The surface in question lies on a FimD/PapC C-terminal domain-containing protein from Gammaproteobacteria. Its strands offer aliphatic and aromatic side chains, mixed with charged and polar groups that continue into the neighboring loops. The binder is a nanobody of 122 residues.

Target sequence: QKFDLFNKAIGYAKLDTRKGYQIIGVIRLADGSHPPLGISVKDETSHKELGLVADGGFVYLNGIQDDNKLALRWGDKSCFIQPPNSSNLTTGTAILPCISQN

Starting nanobody: QVQLQESGGGLVQAGGSLRLSCAKSGRTFSINAMGWFRQAPGKEREFVAAIIWNNGRTNYADSVKGRFTILRDKGMNTAYLQMNSLEPEDTAVYYCAAFVWDDDAEKQYIFWGQGTQVTVSS

This is the structural model for those sequences.
Amino acid sequence: QKFDLFNKAIGYAKLDTRKGYQIIGVIRLADGSHPPLGISVKDETSHKELGLVADGGFVYLNGIQDDNKLALRWGDKSCFIQPPNSSNLTTGTAILPCISQN
Amino acid sequence: QVQLQESGGGLVQAGGSLRLSCAKSGRTFSINAMGWFRQAPGKEREFVAAIIWNNGRTNYADSVKGRFTILRDKGMNTAYLQMNSLEPEDTAVYYCAAFVWDDDAEKQYIFWGQGTQVTVSS
Repeated sequence: QKFDLFNKAIGYAKLDTRKGYQIIGVIRLADGSHPPLGISVKDETSHKELGLVADGGFVYLNGIQDDNKLALRWGDKSCFIQPPNSSNLTTGTAILPCISQN
Repeated sequence: QVQLQESGGGLVQAGGSLRLSCAKSGRTFSINAMGWFRQAPGKEREFVAAIIWNNGRTNYADSVKGRFTILRDKGMNTAYLQMNSLEPEDTAVYYCAAFVWDDDAEKQYIFWGQGTQVTVSS
């Protein structure tokens, strides 16, 4: 597979230094639906992407810190997630309610 | 491009076991997590299991908890799904997913395998 070998060569010496904790969860809107595939999940303050929405609203989020508020935006819509604190992580799939602002 | 090679599917009787594997090719992008999703005919693709690459923490759908085990081999960039006590309701196409990180772009990408059929007969 050939893709961006020049860019990849530049990146080989880097270590993954991302801080924070990880969540695997399912994003649900108030009506029980989920955001579209491919929508970015970003920290509201820093605008840093922490993950992408997969099929069915599933996400892997990395780099979450306890005071993060997460934002998703698509079309005219937006919603916000308050992630669970690192002390409250469960072993099951986390349900991540995403609350719209009206 | 990242490619995922899935294997291990097939036909098995209820109560039986199968082991799926999924190997990531390409030395670019670090793996953040790997997992499996499944899709039965007429249904939306659903989450099955995932493992966080750096610390081995796992998550499972409630319907498979206690029967399925996800494992990783970091040296081979490979995840495995051990499926025990299979039921006819586990019949589906199983898709491997890799959540990878591109340090240069500071972006996550999700790559999907082609899917492998698992059929559990009564």

All structures here are computed, and every verdict on binding is a prediction from a modeled interface, not a measurement. Numbering runs sequentially along each chain, without an antibody scheme, and substitutions are always in the binder. Each trial modifies the working design, the best so far. At first this is the starting nanobody, which has no reliable placement on the target.

## Trial 1: Three CDR3 positions

What comes of W to L at position 101, D to E at 104 and Y to W at 109?

Prediction: The variant scores below the starting design. Neither docks convincingly, so contacts cannot explain the drop.

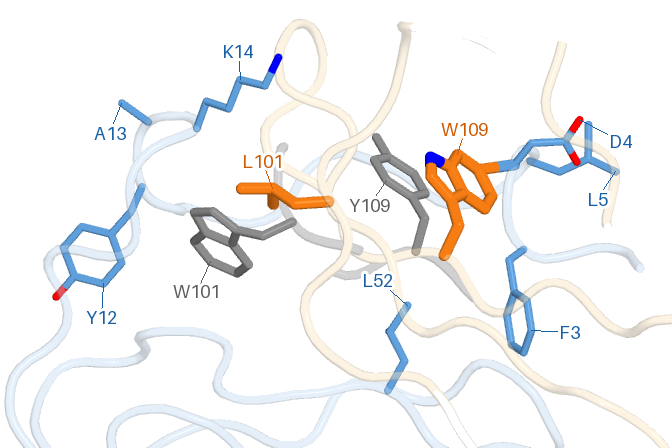
Y to W at 109 and W to L at 101, with old side chains gray, new ones orange and target residues, including Y12, K14 and L52, blue. Only one of the repeated predictions is pictured each time, with dashes for its possible hydrogen bonds; the text counts only contacts that most of the models share.

## Trial 2: Methionine in CDR1

Does N to M at position 32 matter?

Prediction: The substitution is predicted to be about neutral and is not kept. Trading an amide for a flexible hydrophobic chain leaves the placement unresolved.

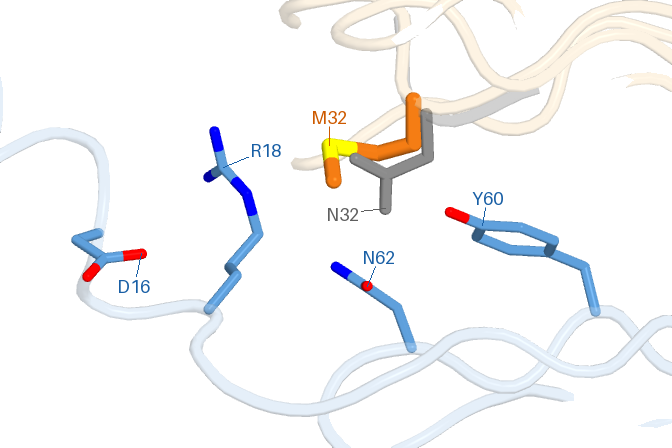
N to M at 32, with target D16, R18, Y60 and N62.

## Trial 3: Smaller side chains

What about R to H at position 27 and T to S at 28 in CDR1, with F to S at 99 in CDR3?

Prediction: Binding is expected to be weaker. CDR3 loses an aromatic ring, but without a trustworthy pose the cause stays open.

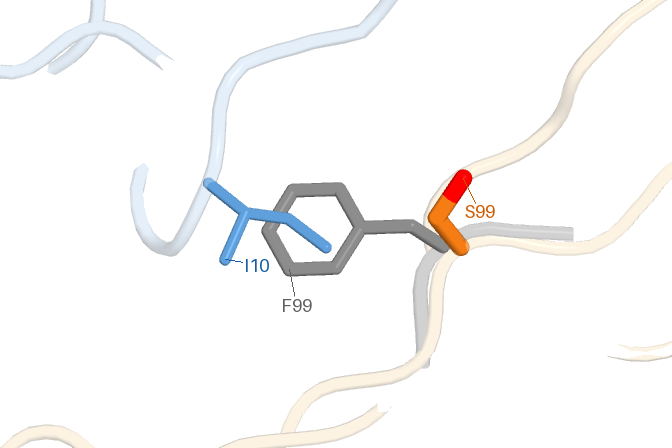
F to S at 99, with target I10 and the old binder overlaid on the new pose.

## Trial 4: Shifting loop charge

How do S to N at position 30, N to R at 32 and D to G at 103 fare?

Prediction: Together they score below the starting design. CDR1 gains a positive charge and CDR3 loses a negative one, with no dependable contacts to interpret.

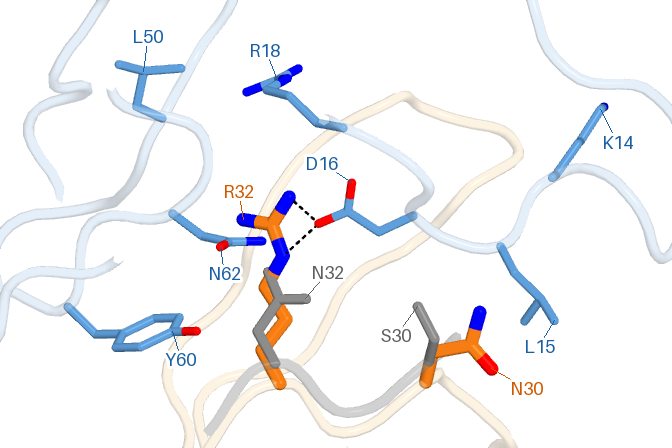
N to R at 32 and S to N at 30, with target residues including D16, R18 and Y60.

## Trial 5: An acid in CDR2

What does A to E at position 50 do?

Prediction: It is predicted to be deleterious. Glutamate adds bulk and charge, though what it faces is uncertain.

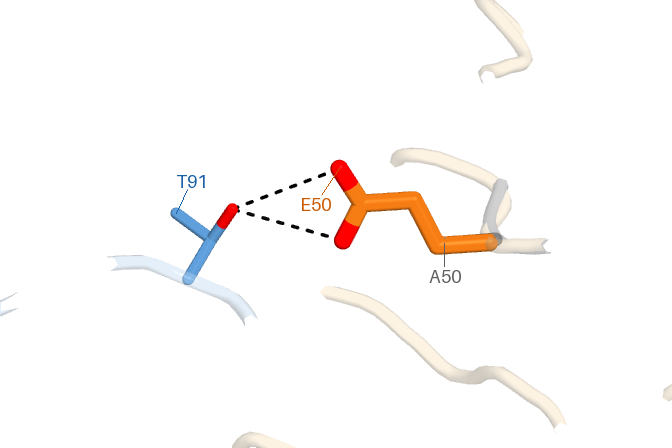
A to E at 50, with target T91 and the old binder overlaid on the new pose.

## Trial 6: All three loops

What if N to M at position 32 joins I to S at 52 and D to E at 103?

Prediction: The variant is predicted to bind more tightly and becomes the working design.

A credible pose emerges. Binder M32 rests against target Y60 and N62, binder S52 in CDR2 grazes target I24 and Y60, and binder E103 finds no lasting partner. Methionine alone is neutral in trial 2, so the gain seems to need at least one of the other substitutions.

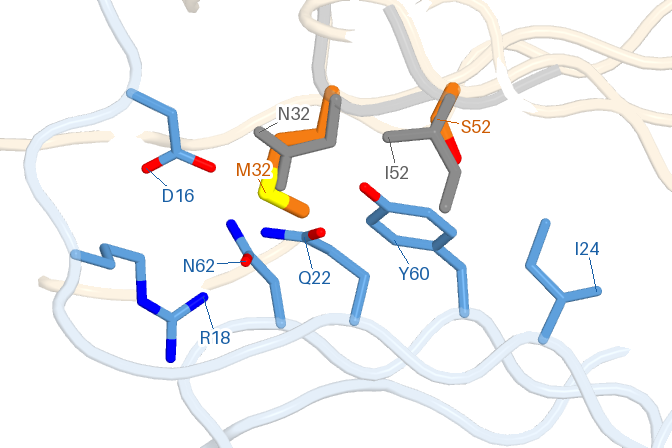
I to S at 52 and N to M at 32, with target residues including I24, Y60 and N62.

## Trial 7: Different rings

How does the design take M to Y at position 32, W to H at 101 and I to F at 110?

Prediction: It scores far below the working design. The pose becomes uncertain, and with it the contacts of binder M32, of binder W101 with target R18, and of binder I110 with target L52 and A54. No single substitution can be blamed.

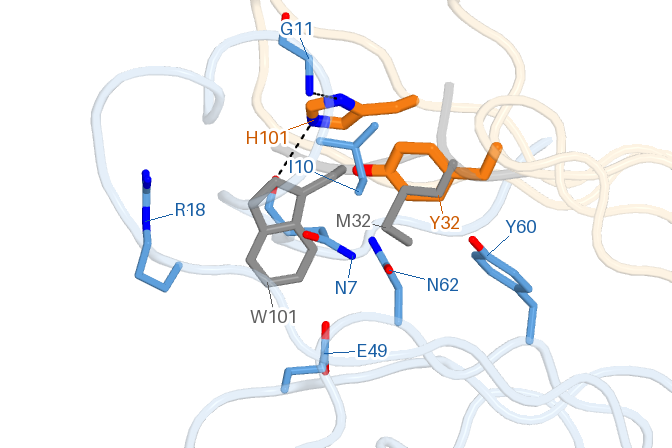
M to Y at 32 and W to H at 101, with target residues including R18, Y60 and N62.

## Trial 8: Two aromatics and a valine

What follows from M to F at position 32, R to Y at 57 and Q to V at 108?

Prediction: Much weaker binding is predicted, with no settled pose. In the working design, Q108 of CDR3 lies against target G51 and hydrogen bonds to the backbone of target L52 and Y60. Valine's side chain cannot make such bonds, which may contribute.

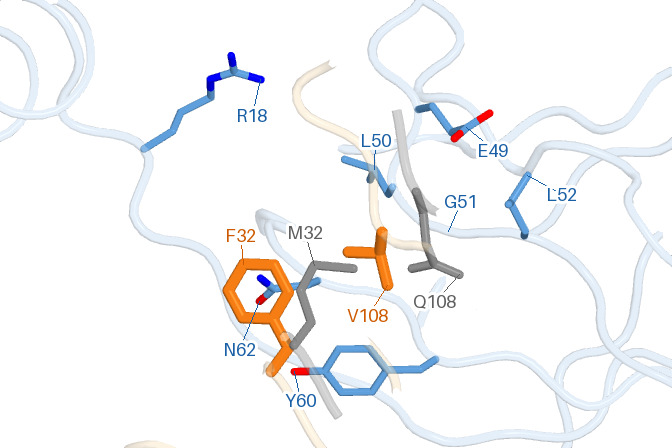
Q to V at 108 and M to F at 32, with target residues including G51, L52 and Y60.

## Trial 9: Position 108 alone

What does Q to M at position 108 do by itself?

Prediction: It scores below the working design, and the placement turns unreliable. Methionine has similar reach but no amide, suggesting that glutamine's hydrogen bonds matter in this setting.

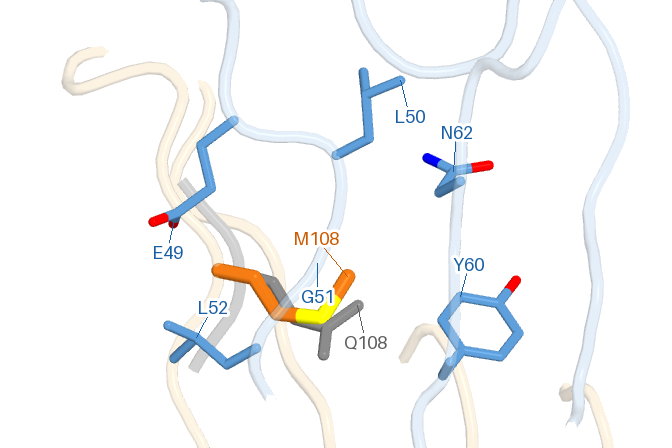
Q to M at 108, with target residues including E49, L52 and Y60.

## Trial 10: Leucine in CDR2

How does S to L at position 52 fare?

Prediction: The variant is predicted to bind more weakly. Serine only brushes target I24 and Y60, so leucine might have filled a gap, but no clear pose results. Its shape may fit poorly.

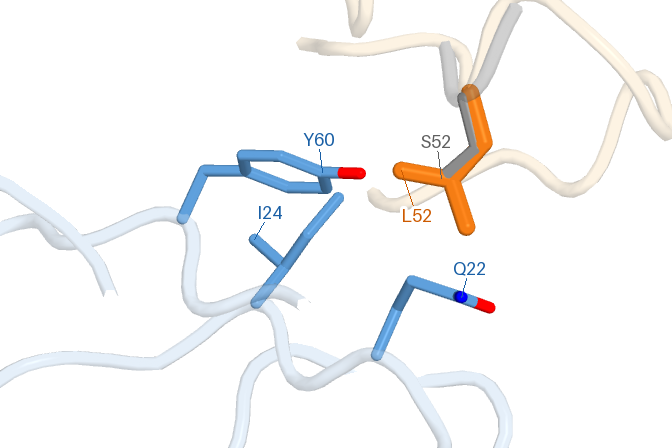
S to L at 52, with target Q22, I24 and Y60.

## Trial 11: Facing the strands

What about S to I at position 52, N to Y at 59 and F to L at 99?

Prediction: The set is predicted to be strongly deleterious. Beforehand, binder N59 meets target I24 and hydrogen bonds to the backbone of target T91, while binder F99 nestles against target A54, F58 and Y60. Disturbing either could explain why the pose loses definition.

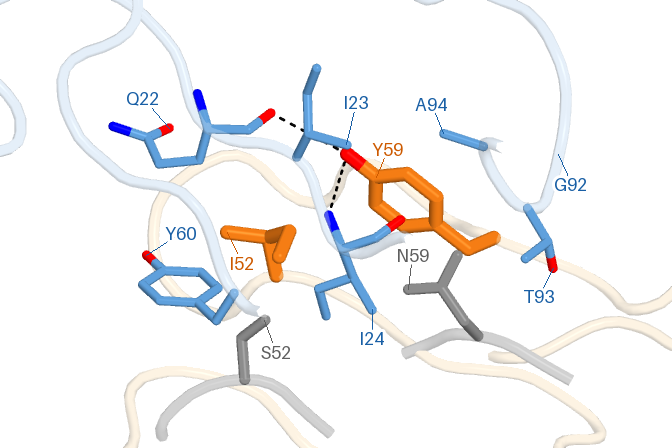
N to Y at 59 and S to I at 52, with target residues including I24, Y60 and T93.

## Trial 12: A peripheral threonine

Does T to I at position 58 make a difference?

Prediction: It scores below the working design and cannot be placed reliably. This CDR2 threonine only skims target T91, so its contacts do not explain the result.

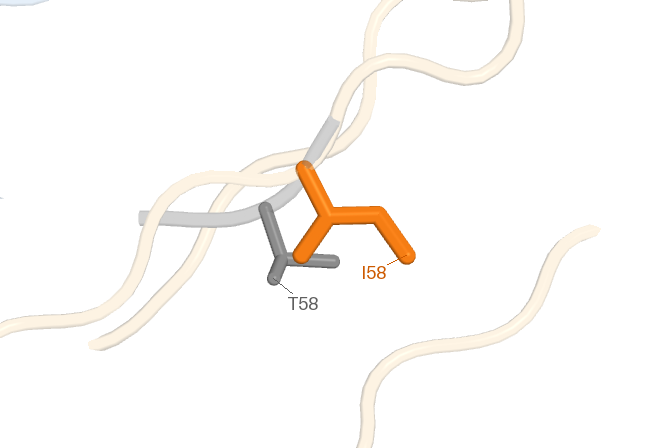
T to I at 58, with no target residue near enough to draw.

## Trial 13: Polar replacements

What comes of R to S at position 57, F to Y at 99 and Y to Q at 109?

Prediction: Modeled binding is much weaker, and the pose is doubtful. Binder R57 lightly touches target Q22 and L89, as binder Y109 does target L52. The more engaged binder F99 may have no room for a hydroxyl, but that substitution is not isolated.

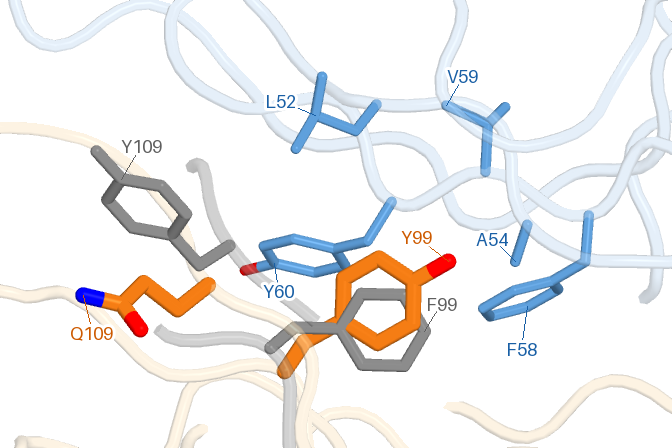
F to Y at 99 and Y to Q at 109, with target residues including A54, F58 and Y60.

## Trial 14: Nonpolar replacements

How about A to L at position 50, N to L at 59 and Y to F at 109?

Prediction: The combination is predicted to be deleterious, with no dependable placement. Binder A50 sits at the fringe of target I24 and F58, where leucine might crowd. Leucine at 59 also gives up asparagine's hydrogen bonding.

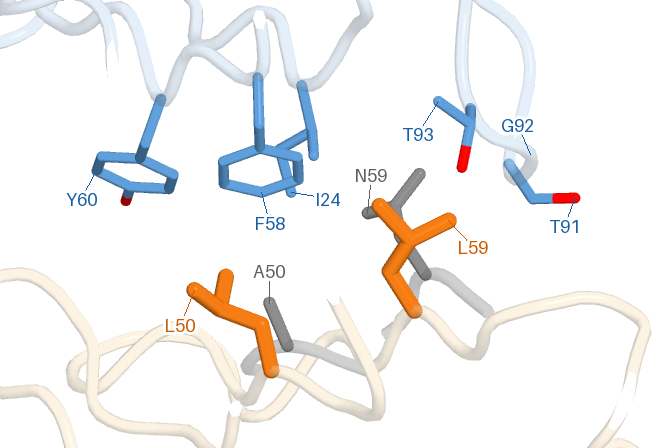
N to L at 59 and A to L at 50, with target residues including I24, F58 and T91.

## Trial 15: An acid and two hydrophobes

What happens with M to D at position 32, S to I at 52 and Q to M at 108?

Prediction: The variant is predicted to bind far more tightly, and all three substitutions enter the working design.

Binder D32 forms a salt bridge with target R18 and hydrogen bonds to target Y60 and N62, despite the nearby negative charge of target D16. Binder I52 presses against target Q22, I24 and Y60. Binder M108 keeps the backbone hydrogen bond to target E49 and replaces glutamine's bonds to target L52 and Y60 with packing. Elsewhere, binder E44 gains a hydrogen bond to the backbone of target G56, and binder E103 gains one to target T17 while also approaching D16.

Since M108 alone scores lower in trial 9, its effect appears to depend on its companions, or they outweigh it.

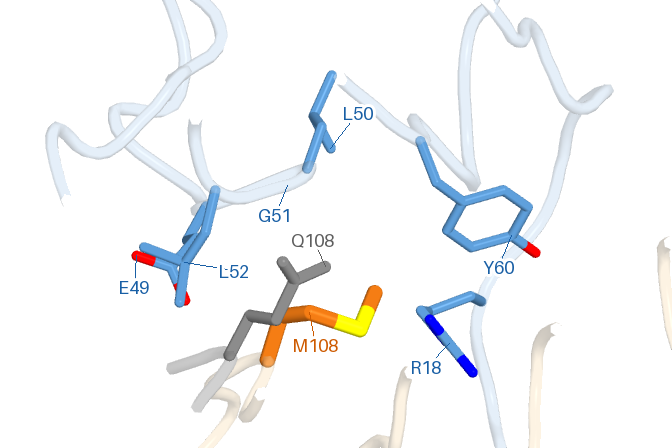
Q to M at 108, with target residues including E49, L52 and Y60.

## Trial 16: Leucine in CDR1

What does A to L at position 33 do?

Prediction: It is predicted to be beneficial and is carried forward. Alanine contacts target Y60, whereas leucine also reaches target I24, plausibly filling out the hydrophobic patch. Binder N59 gains packing and a hydrogen bond with target T93. The gain comes despite lost hydrogen bonds from binder D32 to target Y60 and N62, and from binder E44 to target H34.

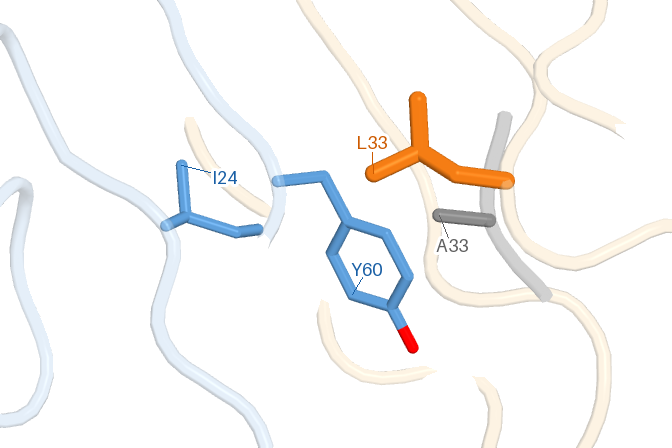
A to L at 33, with target I24 and Y60.

## Trial 17: Trimming side chains

What follows from I to A at position 52, W to Y at 101 and E to D at 103?

Prediction: The variant scores far below the working design. Binder A52 no longer reaches target I24 and Y60. Binder Y101 leaves tryptophan's partner, target R18, for target K48 and the E49 backbone. Binder D103 merely grazes target K19, where glutamate lies along K14, L15 and T17. Any of these losses could contribute.

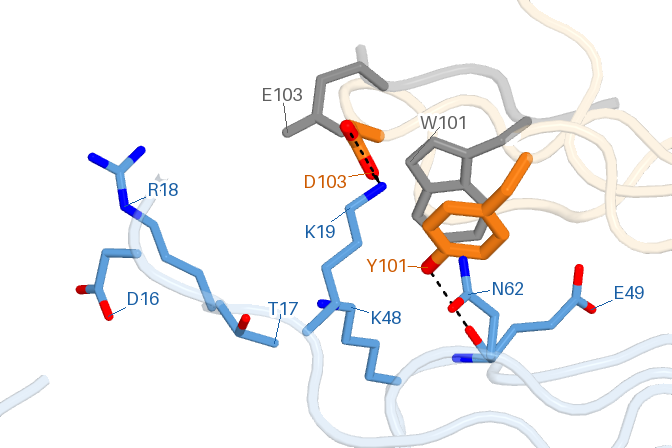
E to D at 103 and W to Y at 101, with target residues including T17, R18, K19 and K48.

## Trial 18: Replacing two acids

How do D to S at position 32, I to V at 52 and D to R at 104 fare?

Prediction: The variant is predicted to bind far more weakly and is not kept. Binder S32 hydrogen bonds to target D16, Y60 and N62, but salt bridges vanish between binder D32 and target R18, binder D104 and target K14, and binder R45 and target D55. Binder R104 finds no steady partner, and valine only skims target Q22, I24 and Y60. The new hydrogen bonds apparently cannot compensate.

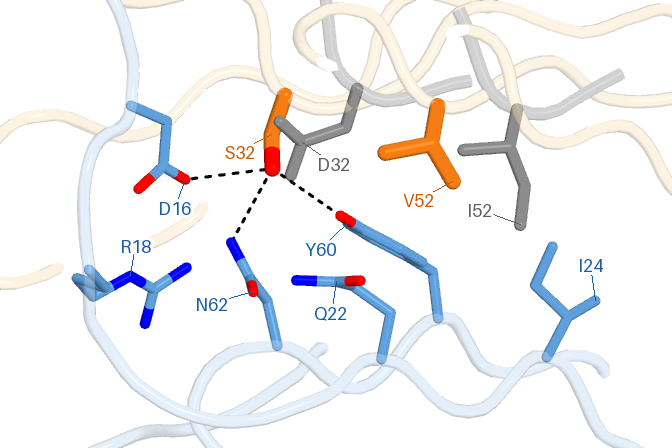
D to S at 32 and I to V at 52, with target residues including D16, R18, I24 and Y60.

## What this target wants

The best design comes from trial 16 and scores far above the start. It carries N to D at position 32, A to L at 33, D to E at 103 and Q to M at 108.

Final nanobody: QVQLQESGGGLVQAGGSLRLSCAKSGRTFSIDLMGWFRQAPGKEREFVAAIIWNNGRTNYADSVKGRFTILRDKGMNTAYLQMNSLEPEDTAVYYCAAFVWDEDAEKMYIFWGQGTQVTVSS

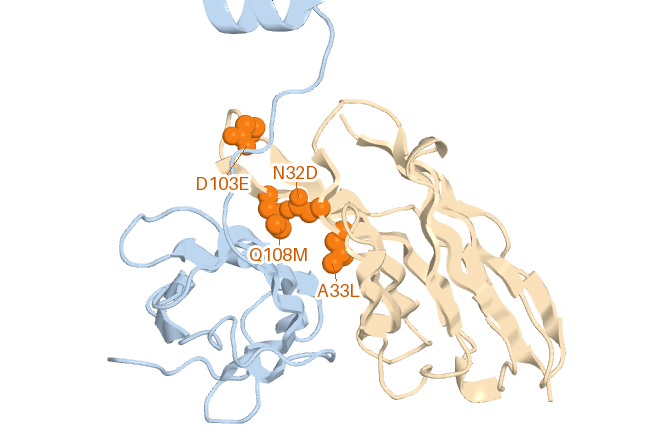
The final complex, with the target pale blue, the binder pale orange and side chains that differ from the start as orange spheres.

The predictions favor hydrophobic cover over the target's strands. In the confidently modeled final interface, binder L33 and I52 share target I24 and Y60, binder F99 meets target A54, F58 and Y60, and binder M108 and I110 cover target L52. The binder's framework residues F37 and F47 join in at target F58.

Around this patch, they favor complementary charges: binder D32, D104, R45 and K107 pair with target R18, K14, D55 and E49, respectively. Binder W101 lays a large ring against target R18, while binder E103 and N59 supply hydrogen bonds to target T17 and T93.

The predictions disfavor glutamate at binder position 50, leucine at 52 and isoleucine at 58, each tried alone. Aromatics at 32, replacements for F99 and removal of the salt-bridging acids also look unfavorable, though that evidence comes only from combinations. Methionine at 108 is favored only alongside D32 and I52, so those residues are best kept together.